User: The target is the DUF7213 domain-containing protein from Terapinvirus: MSSLEEREKAAYEKLHEVVTELTAIRDEMYPLDSSDEAEVPTCWVLCVGYESMPNGQHPGLDGSVTIFPRDGRQPGWKTSGLLGECLSHMEGERE

The starting antibody Fv, with heavy (HC) and light (LC) chains each numbered sequentially, is: VH: QVQLVQSGAEVKKPGASVKVSCKASGYNFLAGYIHWVRQAPGQGLEWMGYINPYFGFASYHQNFKDRVTMTRDTSISTAYMELSRLRSDDTAVYYCARARGRFSGRSGLNIWGQGTTVTVSS VL: DIVMSQSPSSLSASVGDRVTITCKSSQSLYLRFLQQNGLAWYQQKPGKSPKLLIYWASNLQSGVPDRFSGSGSGTDFTLTISSLQPEDFATYYCQQYYSGSTFGQGTKLEIK

A model of the two together, with the target as the first chain:
């Protein structure tokens, strides 16, 4: 495993630790009702938008987007499904 | 205890509007989607839409899209459904209901309000 | 809209009978990401609010007697009452929540 691959693995592990902490915070702020069902994070994706700065800006043309799926190996259908569900919750459902 | 308490019965004339309230207690209002479902006399259940109380975004069934507005006031844990341009066939019991689970518009509706009777007559 | 068709529309039965009610959707309700079918069952008695019985097709809601069970997947779903009790005479509805939501037309279960 290369030094970059070791650094990448460690970075994904840190991201999972943050996701776990945010989940614990969410559970504390928004407790389940009388349900005994536990919820654990099983998939996640970090989405990052980039822009060229300072003089390379072109609206929408020089921008880029990167996704970081869990462990770098999360199956594409899980990533796509997760993003679809998130989008529907944030925008409300369209026809 | 978790409950949804709705505003009282309304009698309206055709062309008017009605606004039904649904006050939540016993849980964090922001996490539970509120659905609105109506039932005409002797008829089945008809889904009208839901609201995401955290963001305030609503999704409406196509049959009501042009006449319904769903809102909420997070400071008093209350959801609202307003139906405009009322017709006699809008006479029904209107229910609010909360979806199971956190931050999801998909699931069974596990907590129901008591219903609000709206009568539209000329 | 996803159409939900219940069968039968009405049913007469005796206490102790095993009762099945079916619900058929116009398209699959299986959500691949969630690995669940977006279907629920409700009971409603006259003058009362609906009561959730089953969610995700087969999960029994808390406080619901275990004589109620749900089964099926895709487009075909069944609610079963294994031994009918006097308090089970009511109208039953299925609901899809795969895309928006739609209720079935209802099945009235009457005492024989």
């Amino acid at each position: 495993m290369s030094s970059l691959e070791e650094r990448e693995k460690a970075a994904y592990e840190k991201l999972h630790e943050v996701v776990t902490e945010l989940t614990a915070i969410r559970d504390e702020m928004y407790p389940l009702d009388s349900s005994d069902e536990a919820e654990v994070p099983t998939c996640w994706v970090l989405c990052v938008g980039y822009e060229s700065m300072p003089n390379g800006q072109h609206p929408g043309l020089d921008g880029s987007v990167t996704i970081f799926p869990r462990d770098g190996r999360q199956p594409g259908w899980k990533t796509s499904g997760l993003l679809g569900e998130c989008l529907s919750h944030m925008e409300g459902e369209r026809e | 205890q978790v409950q949804l308490v709705q505003s009282g019965a309304e009698v309206k004339k055709p062309g008017a509007s009605v606004k039904v309230s649904c006050k939540a207690s016993g849980y964090n209002f922001l996490a539970g989607y509120i659905h609105w479902v109506r039932q005409a006399p002797g008829q089945g259940l008809e889904w009208m839409g839901y609201i995401n109380p955290y963001f305030g975004f609503a999704s409406y069934h196509q049959n009501f899209k042009d006449r319904v507005t769903m809102t909420r006031d997070t400071s008093i844990s209350t959801a609202y459904m307003e139906l405009s341009r009322l017709r006699s066939d809008d006479t029904a019991v209107y229910y609010c209901a909360r979806a199971r689970g956190r931050f999801s518009g998909r699931s069974g509706l596990n907590i129901w309000g008591q219903g609000t009777t709206v009568t539209v007559s000329s | 809209d996803i159409v939900m068709s219940q069968s039968p529309s009405s049913l007469s039965a005796s206490v102790g009978d095993r009762v099945t009610i079916t619900c058929k959707s116009s398209q699959s309700l299986y959500l691949r990401f969630l690995q669940q079918n977006g279907l629920a069952w409700y009971q409603q008695k006259p003058g009362k609010s609906p009561k959730l019985l089953i969610y995700w097709a087969s999960n029994l809601q808390s406080g619901v007697p275990d004589r109620f069970s749900g089964s099926g997947s895709g487009t075909d779903f069944t609610l079963t009452i294994s031994s009918l009790q006097p308090e089970d005479f009511a109208t039953y509805y299925c609901q899809q929540y795969y895309s928006g939501s739609t209720f079935g037309q209802g099945t009235k279960l009457e005492i024989k």

Reply: Every structure and effect on binding here is computed, not measured, and comes from how a structure predictor models and scores the interface.

User: What does HC R102M/LC L34Y do?

Reply: It ties with the start, which remains the baseline. HC Met102 packs against target Arg26 and Tyr30, easing the old arginine's charge conflict with Arg26 but giving up salt bridges to Asp27 and Glu39. LC Tyr34 hydrogen-bonds to target Glu85, which leucine only grazed. Gains and losses may cancel.

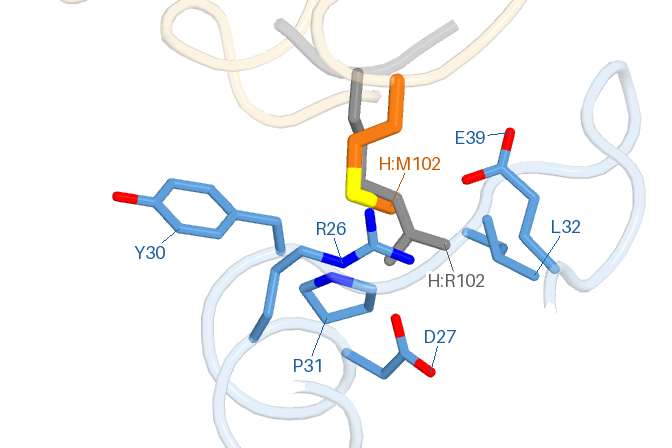
HC R102M, with the old side chain gray, the new one orange, and target residues including Arg26, Asp27, Tyr30 and Glu39 blue. Here and below, any dashes link polar atoms that lie close in one sampled model; the discussion ignores those that don't recur across predictions.

User: And HC N28F/F103Q?

Reply: This mutant is inferior by the score. HC Asn28 and Phe103 both lay against target Tyr30, with the asparagine also bonding to the Met29 backbone and the phenylalanine touching Arg26. The mutant cannot be placed reliably, so its contacts are unknown, and either swap could be responsible.

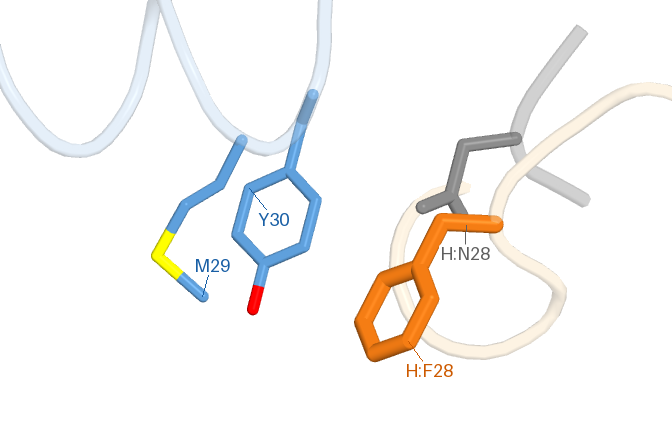
HC N28F beside target Met29 and Tyr30.

User: What about HC R100N?

Reply: The score is essentially unchanged, and the baseline stays. HC Arg100 formed a salt bridge with target Glu37, whereas asparagine just brushes Leu32. New packing appears nearby on target Tyr30 and Leu32, so the bridge seems either dispensable or compensated for.

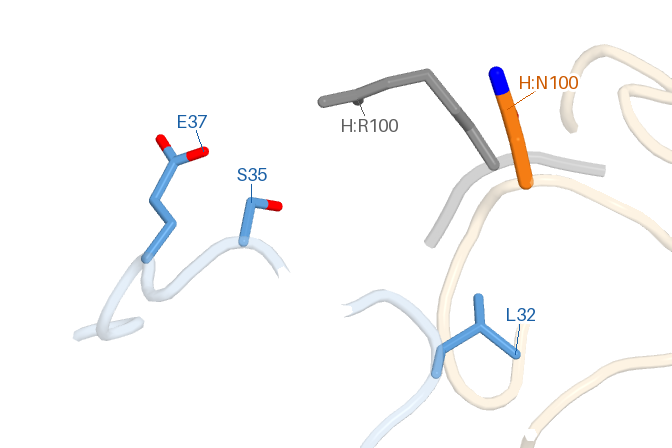
HC R100N with target Leu32, Ser35 and Glu37.

User: How does LC R32I fare?

Reply: It comes out level and is not kept. LC Arg32 rested against target Trp77, which isoleucine hardly reaches. That contact appears to contribute little.

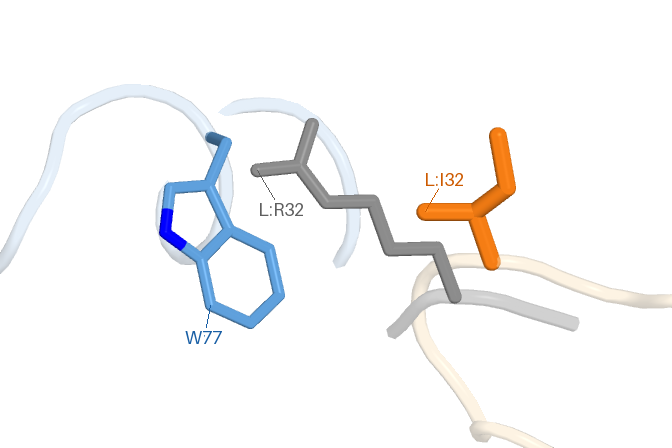
LC R32I next to target Trp77.

User: What happens with HC G32Y/G105I?

Reply: The pair is superior by the score and becomes the baseline. Neither glycine had much contact with the target. Now HC Tyr32 hydrogen-bonds to target Asp36, and HC Ile105 packs against target Ser88 and His89. Side chains probably fill space the glycines left empty, though their separate contributions are unknown.

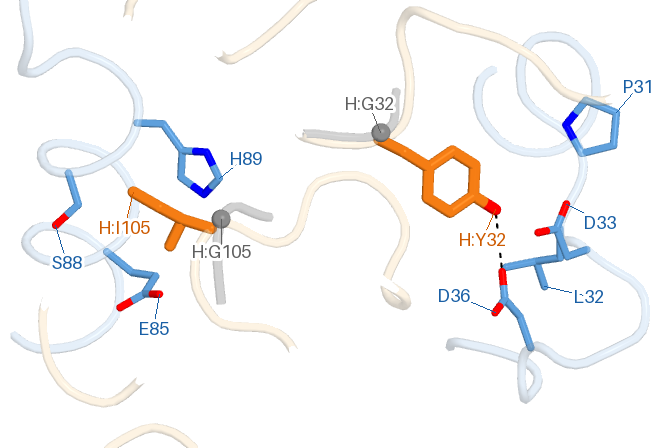
HC G32Y/G105I with target residues including Asp36, Ser88 and His89.

User: And HC F57Y on that baseline?

Reply: It makes no real difference, so phenylalanine stays. Both rings lie against target Met90 and Arg94. Tyrosine adds contact with target Gly92, but its hydroxyl finds no steady partner, and HC Arg72 loses a salt bridge to target Glu95.

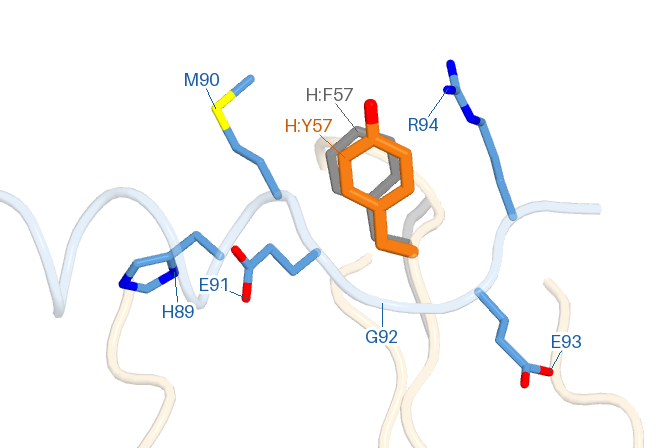
HC F57Y near target Met90, Gly92 and Arg94.

User: What does LC R32I do in this background?

Reply: Again it ties and is left out. Isoleucine loses most of the contact with target Trp77, which supports the idea that little depends on arginine here.

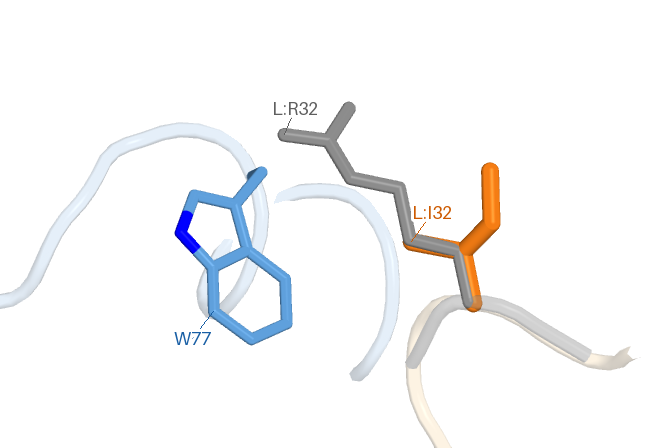
LC R32I alongside target Trp77.

User: How about HC R102V/LC F33Y?

Reply: By the score, it is far inferior. HC Arg102 bridged to target Asp27 and Glu39, while LC Phe33 nestled among target Cys43, Lys78, Gly81, Leu82 and Glu85. No dependable pose emerges for the mutant. Valine cannot form those bridges, and an added hydroxyl might crowd the ring's site, but the two effects cannot be separated.

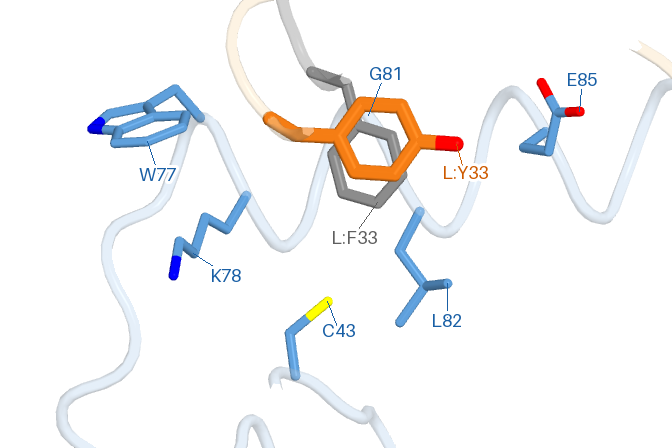
LC F33Y among target Cys43, Lys78, Gly81, Leu82 and Glu85.

User: And LC L34Y alone?

Reply: This swap is superior by the score and is carried forward. Where leucine scarcely met target Glu85, tyrosine packs against it and forms a hydrogen bond, a natural pairing of hydroxyl and carboxylate. HC Tyr50 also gains a bond to target Glu93. The earlier tie may therefore have hidden a cost of HC R102M, although the background differed.

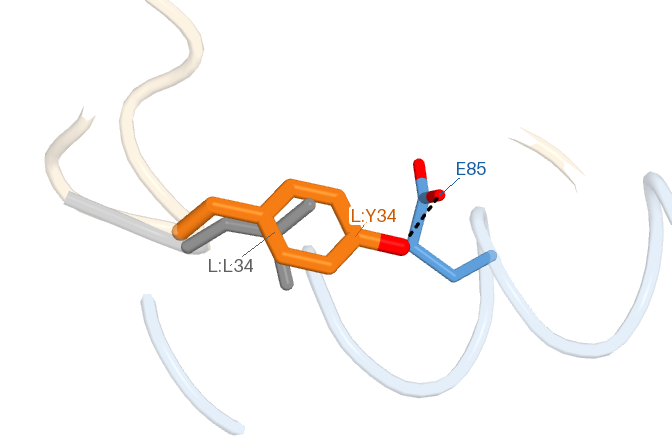
LC L34Y beside target Glu85.

User: What comes of HC A31L/LC S99T?

Reply: The result is inferior by the score. HC Leu31 touches target Tyr30 as alanine did, and LC Thr99, like serine, only skims target Glu93. However, HC Asn28 and Arg102 lose their packing on target Tyr30. The bulkier leucine may disturb its neighbours enough to outweigh new hydrogen bonds elsewhere, but it is not tested alone.

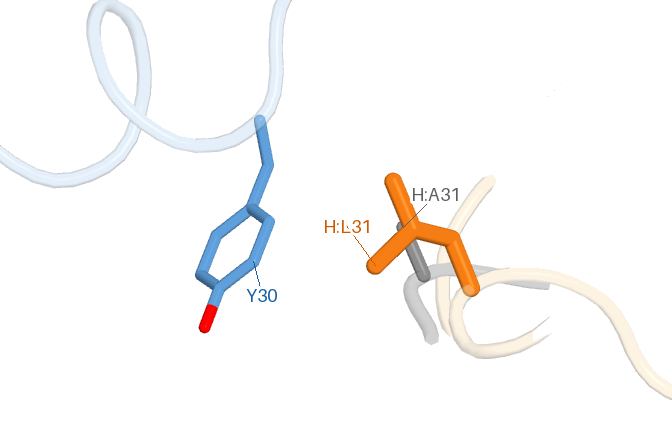
HC A31L next to target Tyr30.

User: And HC A31G/LC R32K?

Reply: The score holds steady, so the baseline does too. Without alanine's methyl group, HC Gly31 has only faint contact with target Tyr30. LC Lys32, long and positive like arginine, still leans on target Trp77. Both swaps seem tolerated.

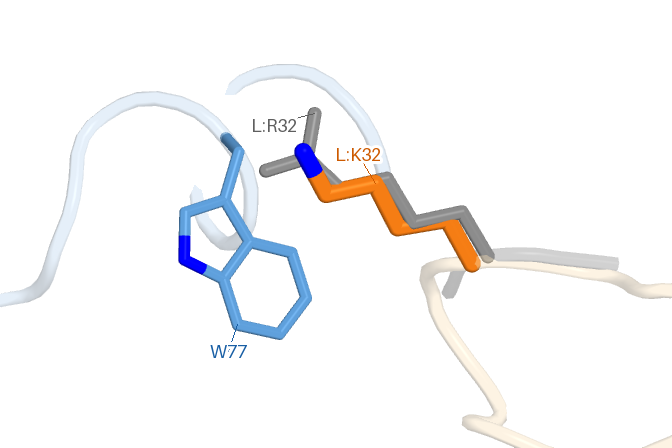
LC R32K with target Trp77.

User: What about HC F57M/R100K?

Reply: It is on a par with the baseline and is not adopted. HC Met57 keeps phenylalanine's contact with target Met90 and extends to Glu91 and Gly92. HC Lys100 pairs with target Asp36, where arginine paired with Glu37, so this acidic loop appears to offer alternative partners.

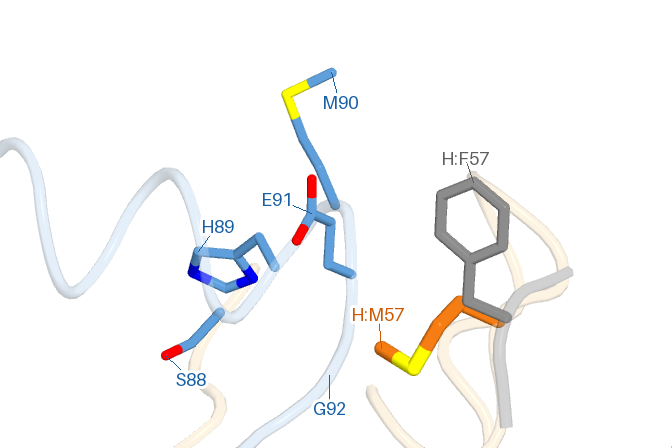
HC F57M near target Met90, Glu91 and Gly92.

User: How does HC R98S/R102G do?

Reply: It is inferior by a wide margin in the score. HC Arg98 formed a salt bridge with target Asp33, and HC Arg102 bridged to target Asp27 and Glu39 while packing on Tyr30 and Leu32. The mutant's placement is too uncertain to read contacts from. Removing both positive side chains from this acidic surface is the likely cause.

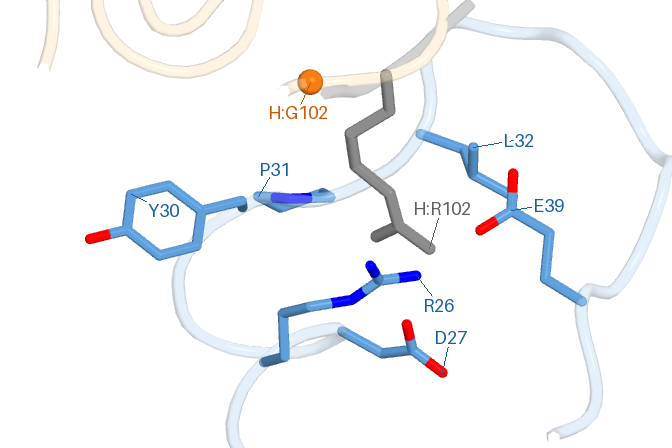
HC R102G laid onto the baseline's pose, with target Asp27, Tyr30, Leu32 and Glu39.

User: And HC N28A/F57S?

Reply: That mutant is superior by the score and takes over as the baseline. HC Ala28 still touches target Tyr30, despite losing asparagine's bond to the Met29 backbone. HC Ser57 trades the ring's packing on target Met90 for a hydrogen bond to the His89 backbone and contact with Glu91. A small polar residue may suit this helix end, though either swap could supply the gain.

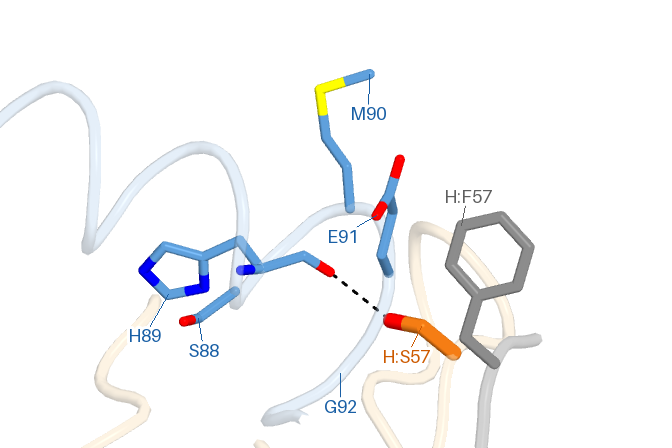
HC F57S with target His89, Met90 and Glu91.

User: What does HC A58T/S59T give?

Reply: By the score it is superior, and both swaps are kept. HC Thr58, like alanine, only grazes target Glu91 and Gly92. HC Thr59 hydrogen-bonds to the backbone of target Glu93, which serine bonded to at the start but hardly touched in the latest baseline. The branched threonines may steady this strand, though neither is tested separately.

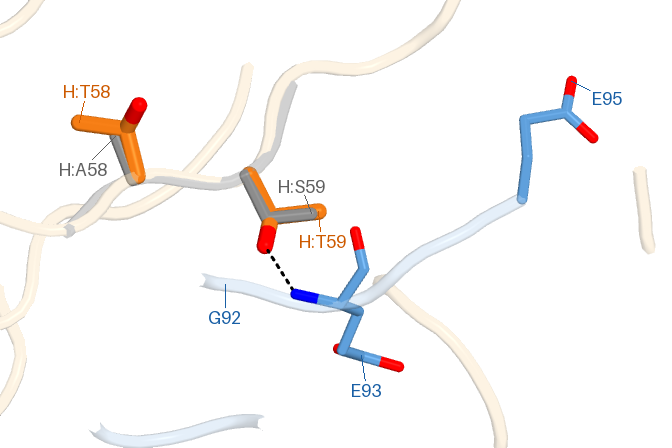
HC A58T/S59T beside target Gly92, Glu93 and Glu95.

User: How about HC I105L/LC F33L?

Reply: It scores about the same, leaving the baseline in place. HC Leu105 keeps target His89 and Glu93 but loses Ser88. LC Leu33 retains only target Gly81 from phenylalanine's broad patch. The contacts do not explain why that loss is tolerated.

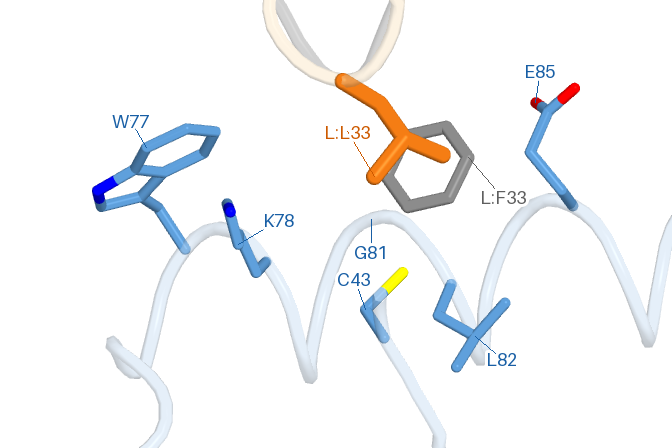
LC F33L among target Cys43, Lys78, Gly81, Leu82 and Glu85.

User: And HC S57Y/LC R32L?

Reply: This pair proves inferior by the score. LC Leu32 preserves the contact with target Trp77. HC Tyr57 reaches target Met90 and Arg94 but forfeits serine's bond to the His89 backbone. HC Tyr50 also lets go of target Glu93, although HC Thr58 gains bonds there. Since other swaps at LC position 32 seem tolerated, the returning ring is the likelier cause, but this is not isolated.

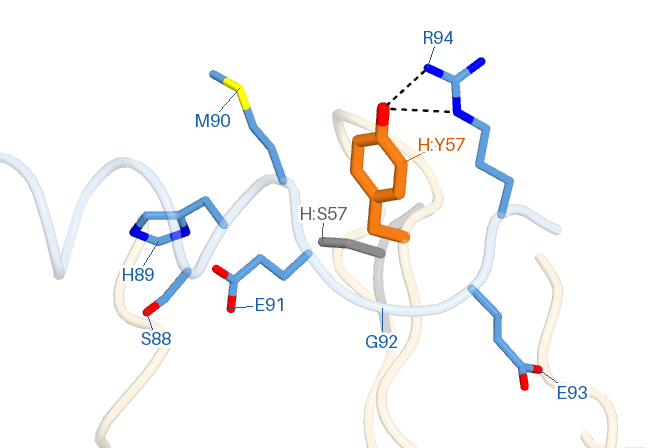
HC S57Y near target His89, Met90, Glu93 and Arg94.

User: Which design is best overall, and what does this target want from a binder?

Reply: The best carries HC N28A/G32Y/F57S/A58T/S59T/G105I and LC L34Y. It is far superior to the start by the score, and its interface is predicted with confidence. Its sequence is: VH: QVQLVQSGAEVKKPGASVKVSCKASGYAFLAYYIHWVRQAPGQGLEWMGYINPYFGSTTYHQNFKDRVTMTRDTSISTAYMELSRLRSDDTAVYYCARARGRFSIRSGLNIWGQGTTVTVSS VL: DIVMSQSPSSLSASVGDRVTITCKSSQSLYLRFYQQNGLAWYQQKPGKSPKLLIYWASNLQSGVPDRFSGSGSGTDFTLTISSLQPEDFATYYCQQYYSGSTFGQGTKLEIK

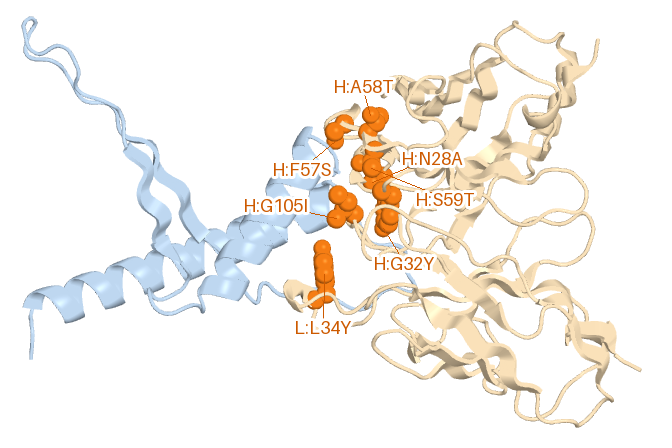
The whole final complex, with the target pale blue, the binder pale orange and side chains that differ from the start as orange spheres.

The predictions favor positive side chains facing the target's acidic residues: HC Arg98 at Asp33, HC Arg102 at Asp27 and Glu39, and HC Arg106 at Glu85 and Glu93. Around target Tyr30, they favor packing from HC Leu30 and Phe103, with small residues at HC positions 28 and 31.

Along the target helix bearing Glu85 and His89, they favor hydrophobic side chains at LC position 33 and HC position 105, plus a hydrogen-bonding tyrosine at LC position 34, the only swap to improve the score alone. HC Tyr32 arrives together with HC Ile105 but has no steady contact in the final model. From target His89 to Glu93, the preferred residues carry hydroxyls: HC Tyr33, Tyr50, Ser57 and Thr59.

HC position 100 and LC position 32 appear permissive. The predictions argue against stripping HC Arg98 and Arg102, and more tentatively against a polar replacement for HC Phe103, bulk at HC positions 28 or 31, tyrosine at LC position 33, or a ring in place of HC Ser57. Each of those cautions rests on paired swaps.